# Designing a minibinder for a cyanobacterial acyl-CoA thioesterase

The target is an acyl-CoA thioesterase from Cyanophyceae.

Target sequence: MKKENCVKNENFLVCVHTDSIPLRPNDFDWSLQLNNSVFLELLETGRWNWCLANNMDLRYHHLVGVVVRIEIDYIKPVYWDPLASLQVSTELEKIEKYSLYLQQTIEDICGVVIAKAKLRLALFDKERRTPVAINLEELQQLGTK

Starting binder sequence: DDDDDDDVLYRVIIDLVYLPGRIKVTIRVTDKNSKKEISLTSFVTDARDVFFFAFLLLRKIARRFFS

All structures and binding outcomes here come from computation, not measurement.

## L9A and F66W

The binder's L9, on its first strand, pairs with target Y74 through the backbone and packs against I75. Its helix residue F66 rests on target N36. What do L9A and F66W do?

Prediction: Binding is essentially unchanged, so the starting design remains the baseline. The pose shifts, A9 keeps only the backbone hydrogen bond, and W66 just grazes N36. Neither original side-chain contact seems critical.

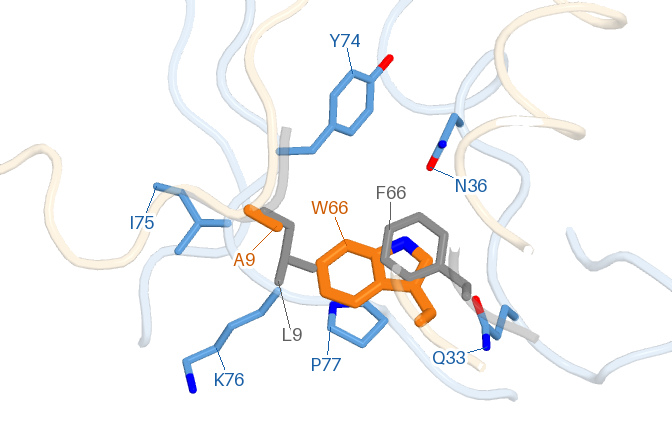
L9A and F66W near target N36, Y74 and I75, with old side chains gray, new ones orange and target residues blue. Each close-up shows one of several predicted models, with close polar atoms joined by dashes; the description keeps to bonds found in a majority of the models.

## V12A and A62M

Binder V12 hydrogen-bonds to the backbone of target I72 and leans on Y74, while A62, in the helix, scarcely reaches target N36. How does V12A with A62M compare?

Prediction: The modelled interaction gets stronger, and this candidate becomes the baseline. In a shifted pose, A12 keeps the backbone bond, M62 packs against N36 and Y74, and binder D4 gains a salt bridge to target K116. Methionine may fill space that valine vacates beside Y74.

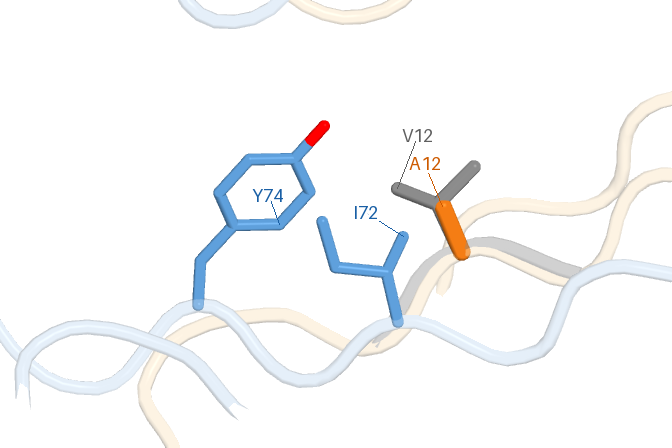
V12A beside target I72 and Y74.

## D7R and R11M

Binder loop residue D7 brushes target I75, and strand residue R11 forms a salt bridge with target D73. What follows from D7R and R11M?

Prediction: Predicted binding is weaker. R7 still only brushes I75, and uncharged M11 cannot replace the salt bridge, a plausible cost. The pose also moves, separating binder D4 from target K116 and binder I14 from target L40.

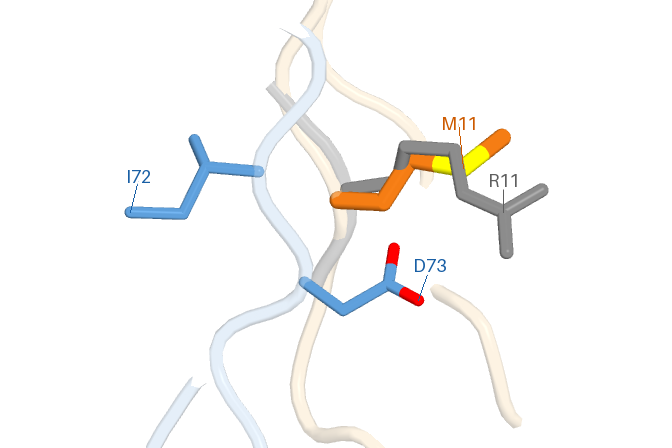
R11M beside target I72 and D73.

## L16F and R63A

Binder L16 pairs with and packs against V68 on the target's strand. Helix residue R63 has no steady target contact. Do L16F and R63A change anything?

Prediction: This candidate is a better predicted binder and replaces the baseline. F16 keeps the backbone bond and spreads over V67, V68 and I70, while A63 stays clear. Binder L58 and R59 gain packing on target N36 and S37, respectively. The ring probably covers the hydrophobic strand more fully, though neither mutation is isolated.

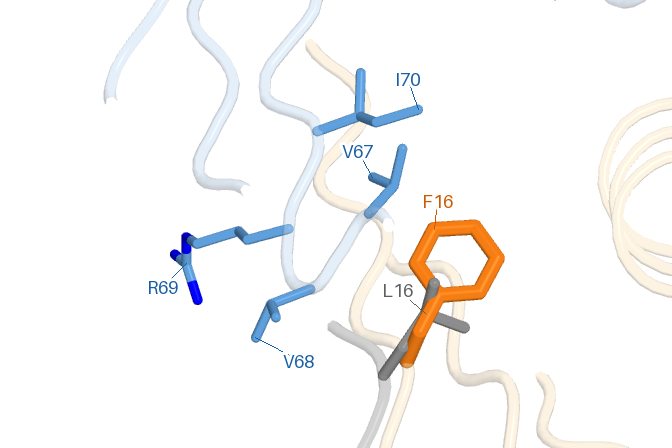
L16F beside target V67, V68 and I70.

## A54M and L58H

In the binder's helix, A54 makes no lasting target contact, while L58 lies against N36, S37 and L40 of the target's helix. What is the effect of A54M with L58H?

Prediction: Modelled binding holds about level, and the baseline stays. M54 reaches S37, L40 and Y74, while H58 hydrogen-bonds to target D29 and the N36 backbone. Binder F55 loses its packing. Methionine may compensate by covering the surface leucine leaves.

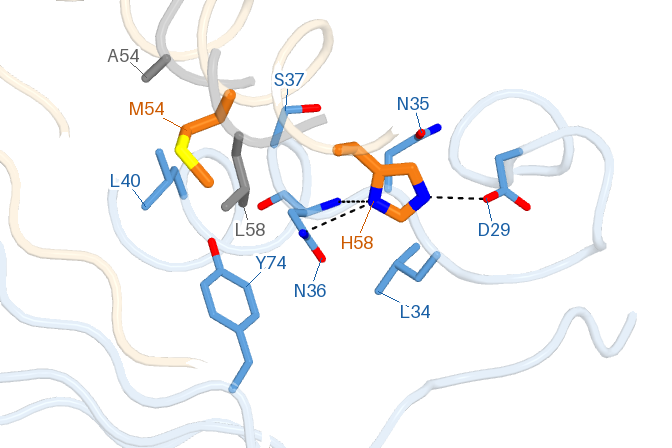
A54M and L58H near target D29, N36, S37 and L40, with the old binder overlaid on the new pose.

## D7G and L58H

Binder D7 lightly touches target Y74 and I75, and L58 covers target N36, S37 and L40. How does D7G fare alongside L58H?

Prediction: The modelled interaction gets weaker. G7 makes no steady contact, and in a shifted pose H58 hydrogen-bonds to target E44. Binder F55 leaves S37 and L40. Polar histidine seems a poor substitute for leucine when position 54 offers no compensation.

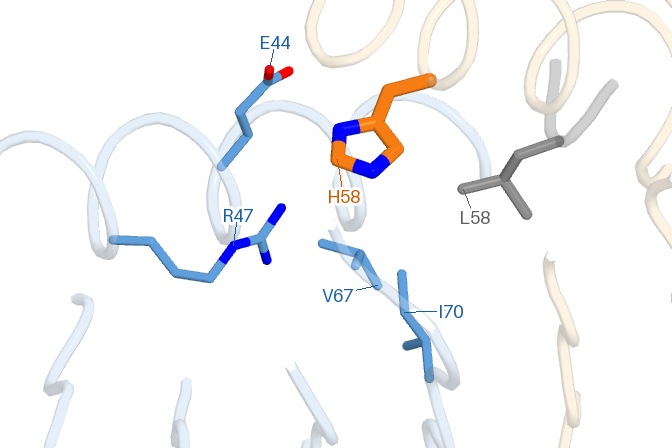
L58H near target E44, with the old binder overlaid on the new pose.

## F55L and F65L

The binder's F55 sits against target S37, L40 and E41, whereas F65, later in the helix, has no regular target partner. What happens with F55L and F65L?

Prediction: Predicted binding is much the same, leaving the baseline in place. L55 touches the same residues, L65 remains away, and binder F51 gains target L40. An aromatic ring appears unnecessary at 55.

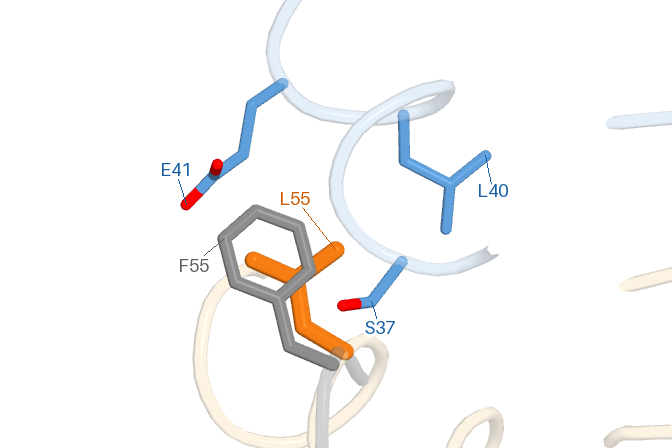
F55L beside target S37, L40 and E41.

## F55L and L58H

Binder F55 and L58 lie about a helical turn apart, both against target S37 and L40. What does combining F55L with L58H do?

Prediction: The result is a poorer predicted binder. L55 only skims target E44, and H58 packs against L40 and hydrogen-bonds to E41. Since F55L is tolerated in the previous candidate, histidine is the likelier cause.

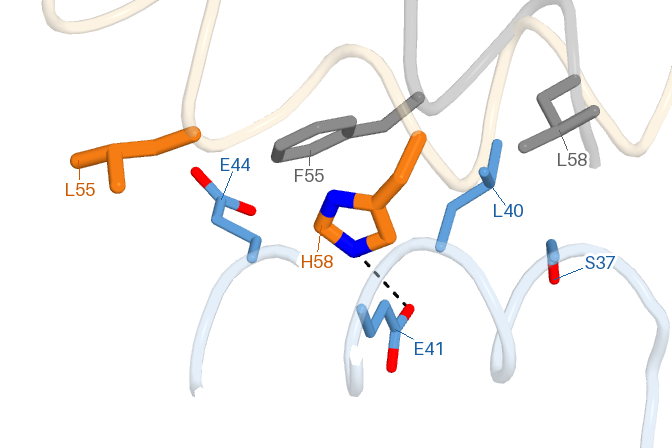
F55L and L58H near target S37, L40, E41 and E44, with the old binder overlaid on the new pose.

## F55L and L58Q

With binder F55 and L58 again sharing target S37 and L40, how does F55L perform with L58Q?

Prediction: Binding is predicted to be weaker. Q58 hydrogen-bonds to S37, but L55 loses steady contact and binder M62 leaves target N36. A hydrogen bond apparently does not repay the lost nonpolar packing.

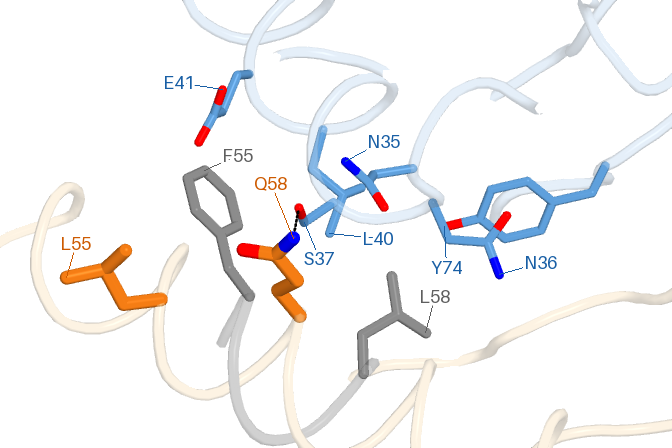
F55L and L58Q near target N36, S37, L40 and E41.

## A12D and L58F

Binder A12 contacts target I72 through the backbone, and L58 nestles against the target's helix. What comes of A12D and L58F?

Prediction: The modelled interaction gets far weaker. The pose shifts and F58 has no steady contact. D12 keeps the backbone bond, packs against I72 and Y74, and hydrogen-bonds to Y74. Burying a charge there may be costly, and the ring may not fit leucine's space, but these effects cannot be separated.

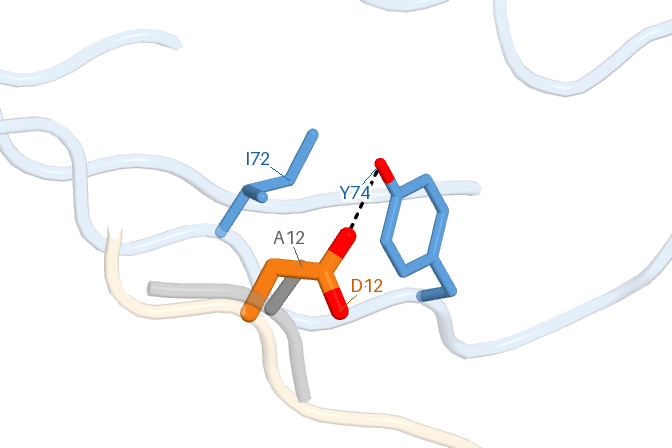
A12D beside target I72 and Y74.

## I13T and L58I

On the binder's strand, I13 packs against target E71, while L58 meets target N36, S37 and L40. How do I13T and L58I compare with the baseline?

Prediction: This is a poorer predicted binder. In an altered pose, T13 touches target R69, I58 loses steady contact, and binder I14 leaves L40. Isoleucine branches close to the backbone, so shape may matter at 58 as well as hydrophobicity, although I13T could contribute.

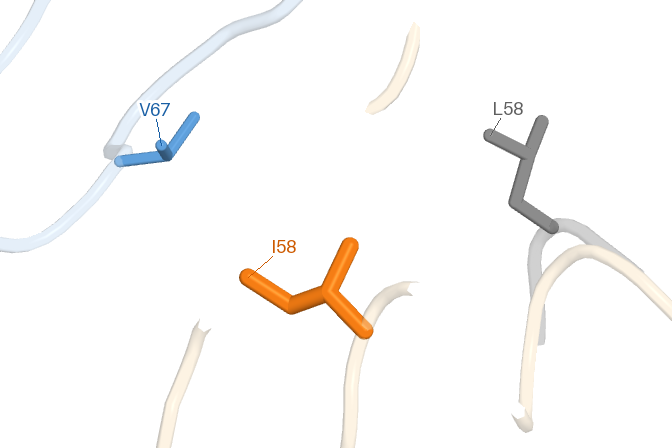
L58I with target V67, with the old binder overlaid on the new pose.

## R28F and R59Y

R28, on the binder's second strand, lies near the like-charged target R69. Binder helix residue R59 packs against target S37. What do R28F and R59Y bring?

Prediction: Predicted binding comes out weaker. F28 makes no steady contact, and Y59 only grazes target N35 and S37. Removing the repulsion is not enough, perhaps because tyrosine suits this polar spot less well than flexible arginine.

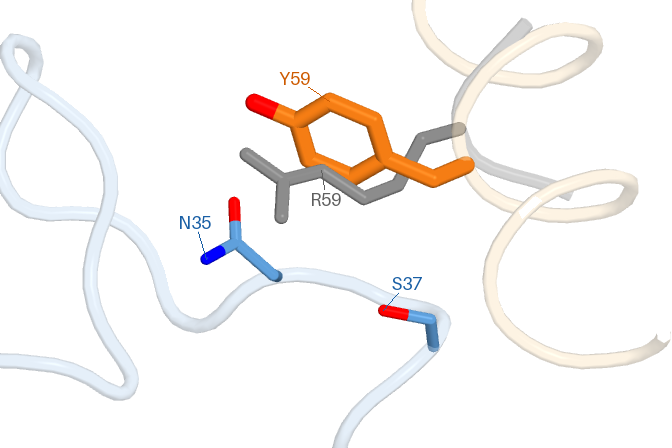
R59Y near target N35 and S37.

## Y10E and F16L

Binder Y10 pairs with and packs against target Y74, and F16 covers target V67, V68 and I70. What is the outcome of Y10E with F16L?

Prediction: The modelled interaction weakens. Both backbone bonds survive, but E10 no longer packs against Y74 and L16 misses I70. Strand pairing seems to need support from at least one of these rings.

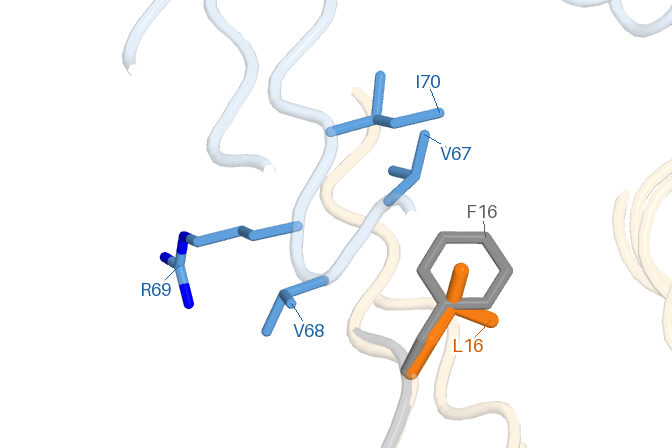
F16L beside target V67, V68 and I70.

## R28L and F55L

Binder R28 sits close to target R69, and F55 rests on target S37, L40 and E41. Does R28L with F55L make a difference?

Prediction: Computed binding barely moves, and the baseline is kept. L28 has no steady target contact, while L55 retains L40 and E41. The repulsion seems minor, which points toward R59Y as the liability in the R28F candidate.

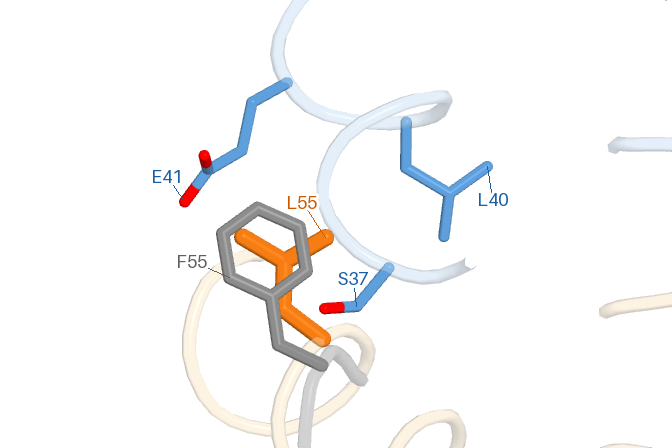
F55L beside target S37, L40 and E41.

## F16A and F55P

The binder's F16 lies on the target's hydrophobic strand and its F55 on the target's helix. How do F16A and F55P affect the complex?

Prediction: Predicted binding is weaker. The pose shifts, A16 keeps only its backbone bond, and P55 loses steady contact. Binder L58 also leaves target N36 and S37. Alanine cannot cover the strand, and proline probably distorts the helix.

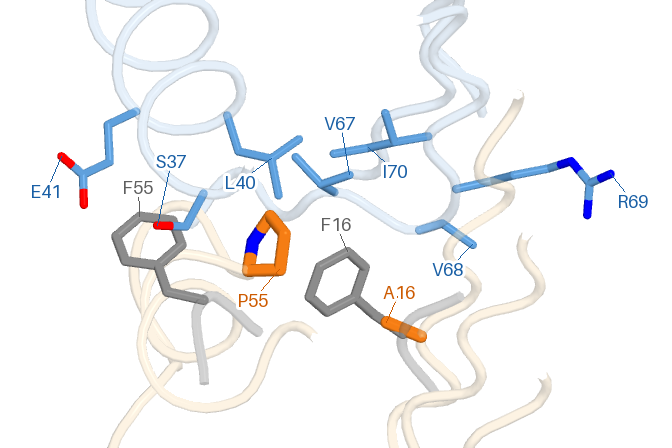
F16A and F55P near target S37, L40, E41, V67, V68 and I70.

## F53E and F55L

Binder helix residue F53 has no steady target contact, while F55 touches target S37, L40 and E41. Where do F53E and F55L lead?

Prediction: Predicted binding is stronger, making this the new baseline. L55 preserves those contacts, and binder F51 gains L40 and E41. F55L is about neutral with F65L or R28L, which suggests a role for F53E. However, E53 stays clear of the target, so its contacts do not explain the gain.

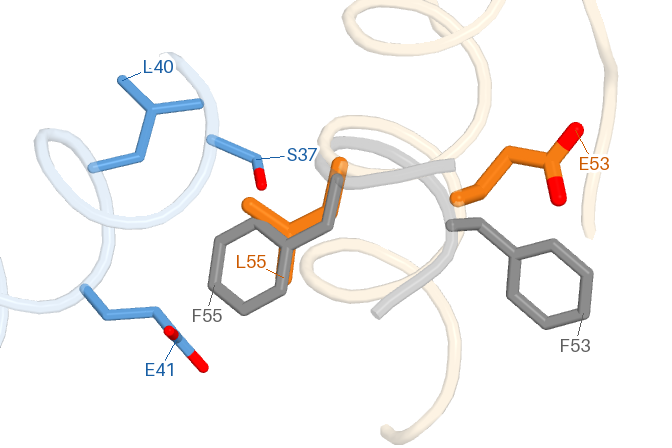
F55L, from the F53E candidate, beside target S37, L40 and E41.

## D3A and A54M

Neither D3, in the binder's opening loop, nor A54, in its helix, touches the target consistently. What do D3A and A54M do?

Prediction: This candidate is a better predicted binder and takes over as the baseline. A3 brushes target I75, and M54 packs against target L40, though binder R59 stops packing on target S37. Added nonpolar coverage of L40 is a likely reason, but D3A may share the credit.

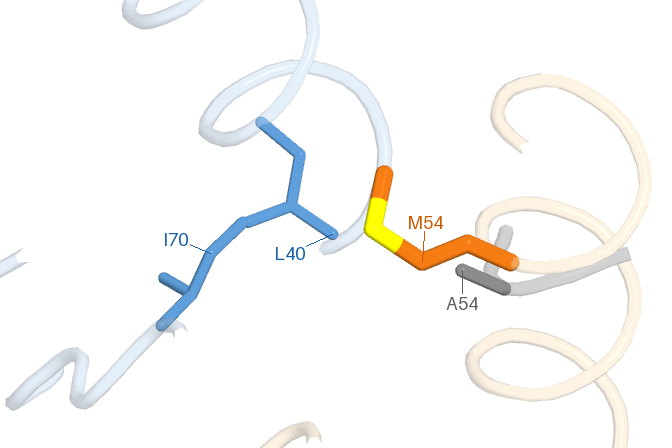
A54M near target L40 and I70.

## Y10E and I14L

Binder Y10 lies against target Y74, while I14 pairs with target I70 and packs against both I70 and L40. What results from Y10E and I14L?

Prediction: Binding is predicted to be far weaker. The backbone bonds persist, but E10 gives up packing on Y74, L14 misses L40, and binder R59 loses a hydrogen bond to target S37. Both Y10E candidates fall behind, and losing the link between the target's strand and helix may add to the cost here.

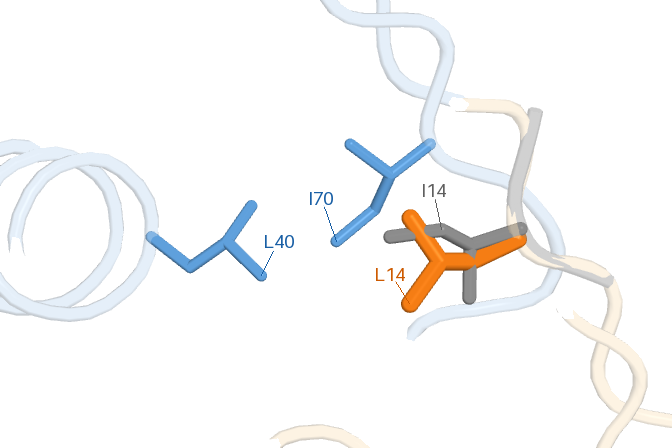
I14L near target L40 and I70.

## What the target wants from a binder

The best design carries D3A, V12A, L16F, F53E, A54M, F55L, A62M and R63A. It is a far better predicted binder than the start, with a confidently modelled interface.

Final binder sequence: DDADDDDVLYRAIIDFVYLPGRIKVTIRVTDKNSKKEISLTSFVTDARDVFFEMLLLLRKIMARFFS

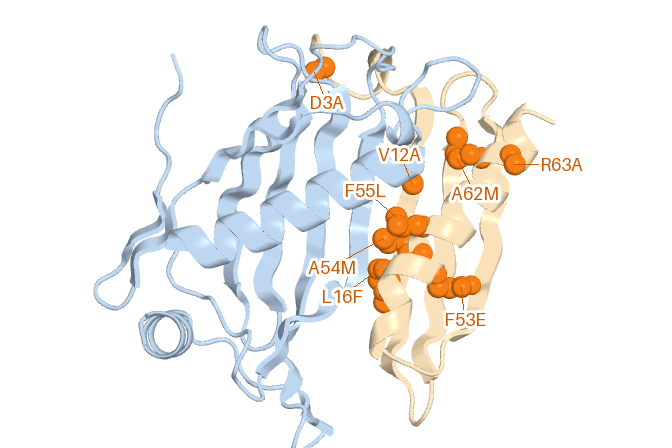
The final complex, with the target pale blue, the binder pale orange and side chains that differ from the start as orange spheres.

The predictions favor a binder strand, running from L9 to Y18, paired with the target's strand from V67 to Y74. Its preferred side chains are tyrosine at 10 against target Y74, a small alanine at 12, isoleucine at 14 spanning target L40 and I70, and phenylalanine at 16 over target V67, V68 and I70. Binder R11 and D15 complement the charges of target D73 and R69.

Against the target's helix, the predictions favor nonpolar packing from binder F51, M54, L55, L58 and M62, with R59 hydrogen-bonding to target S37. Position 55 accepts leucine or phenylalanine, while no candidate replacing L58 improves on its baseline.

Since the mutations come in pairs, individual cautions are inferences. The predictions argue against acidic residues at binder positions 10 and 12, removing the charge at 11, leucine at 14, shrinking 16, proline at 55 and tyrosine at 59. At 58, they discourage aromatic or beta-branched replacements, and polar ones without compensating packing nearby.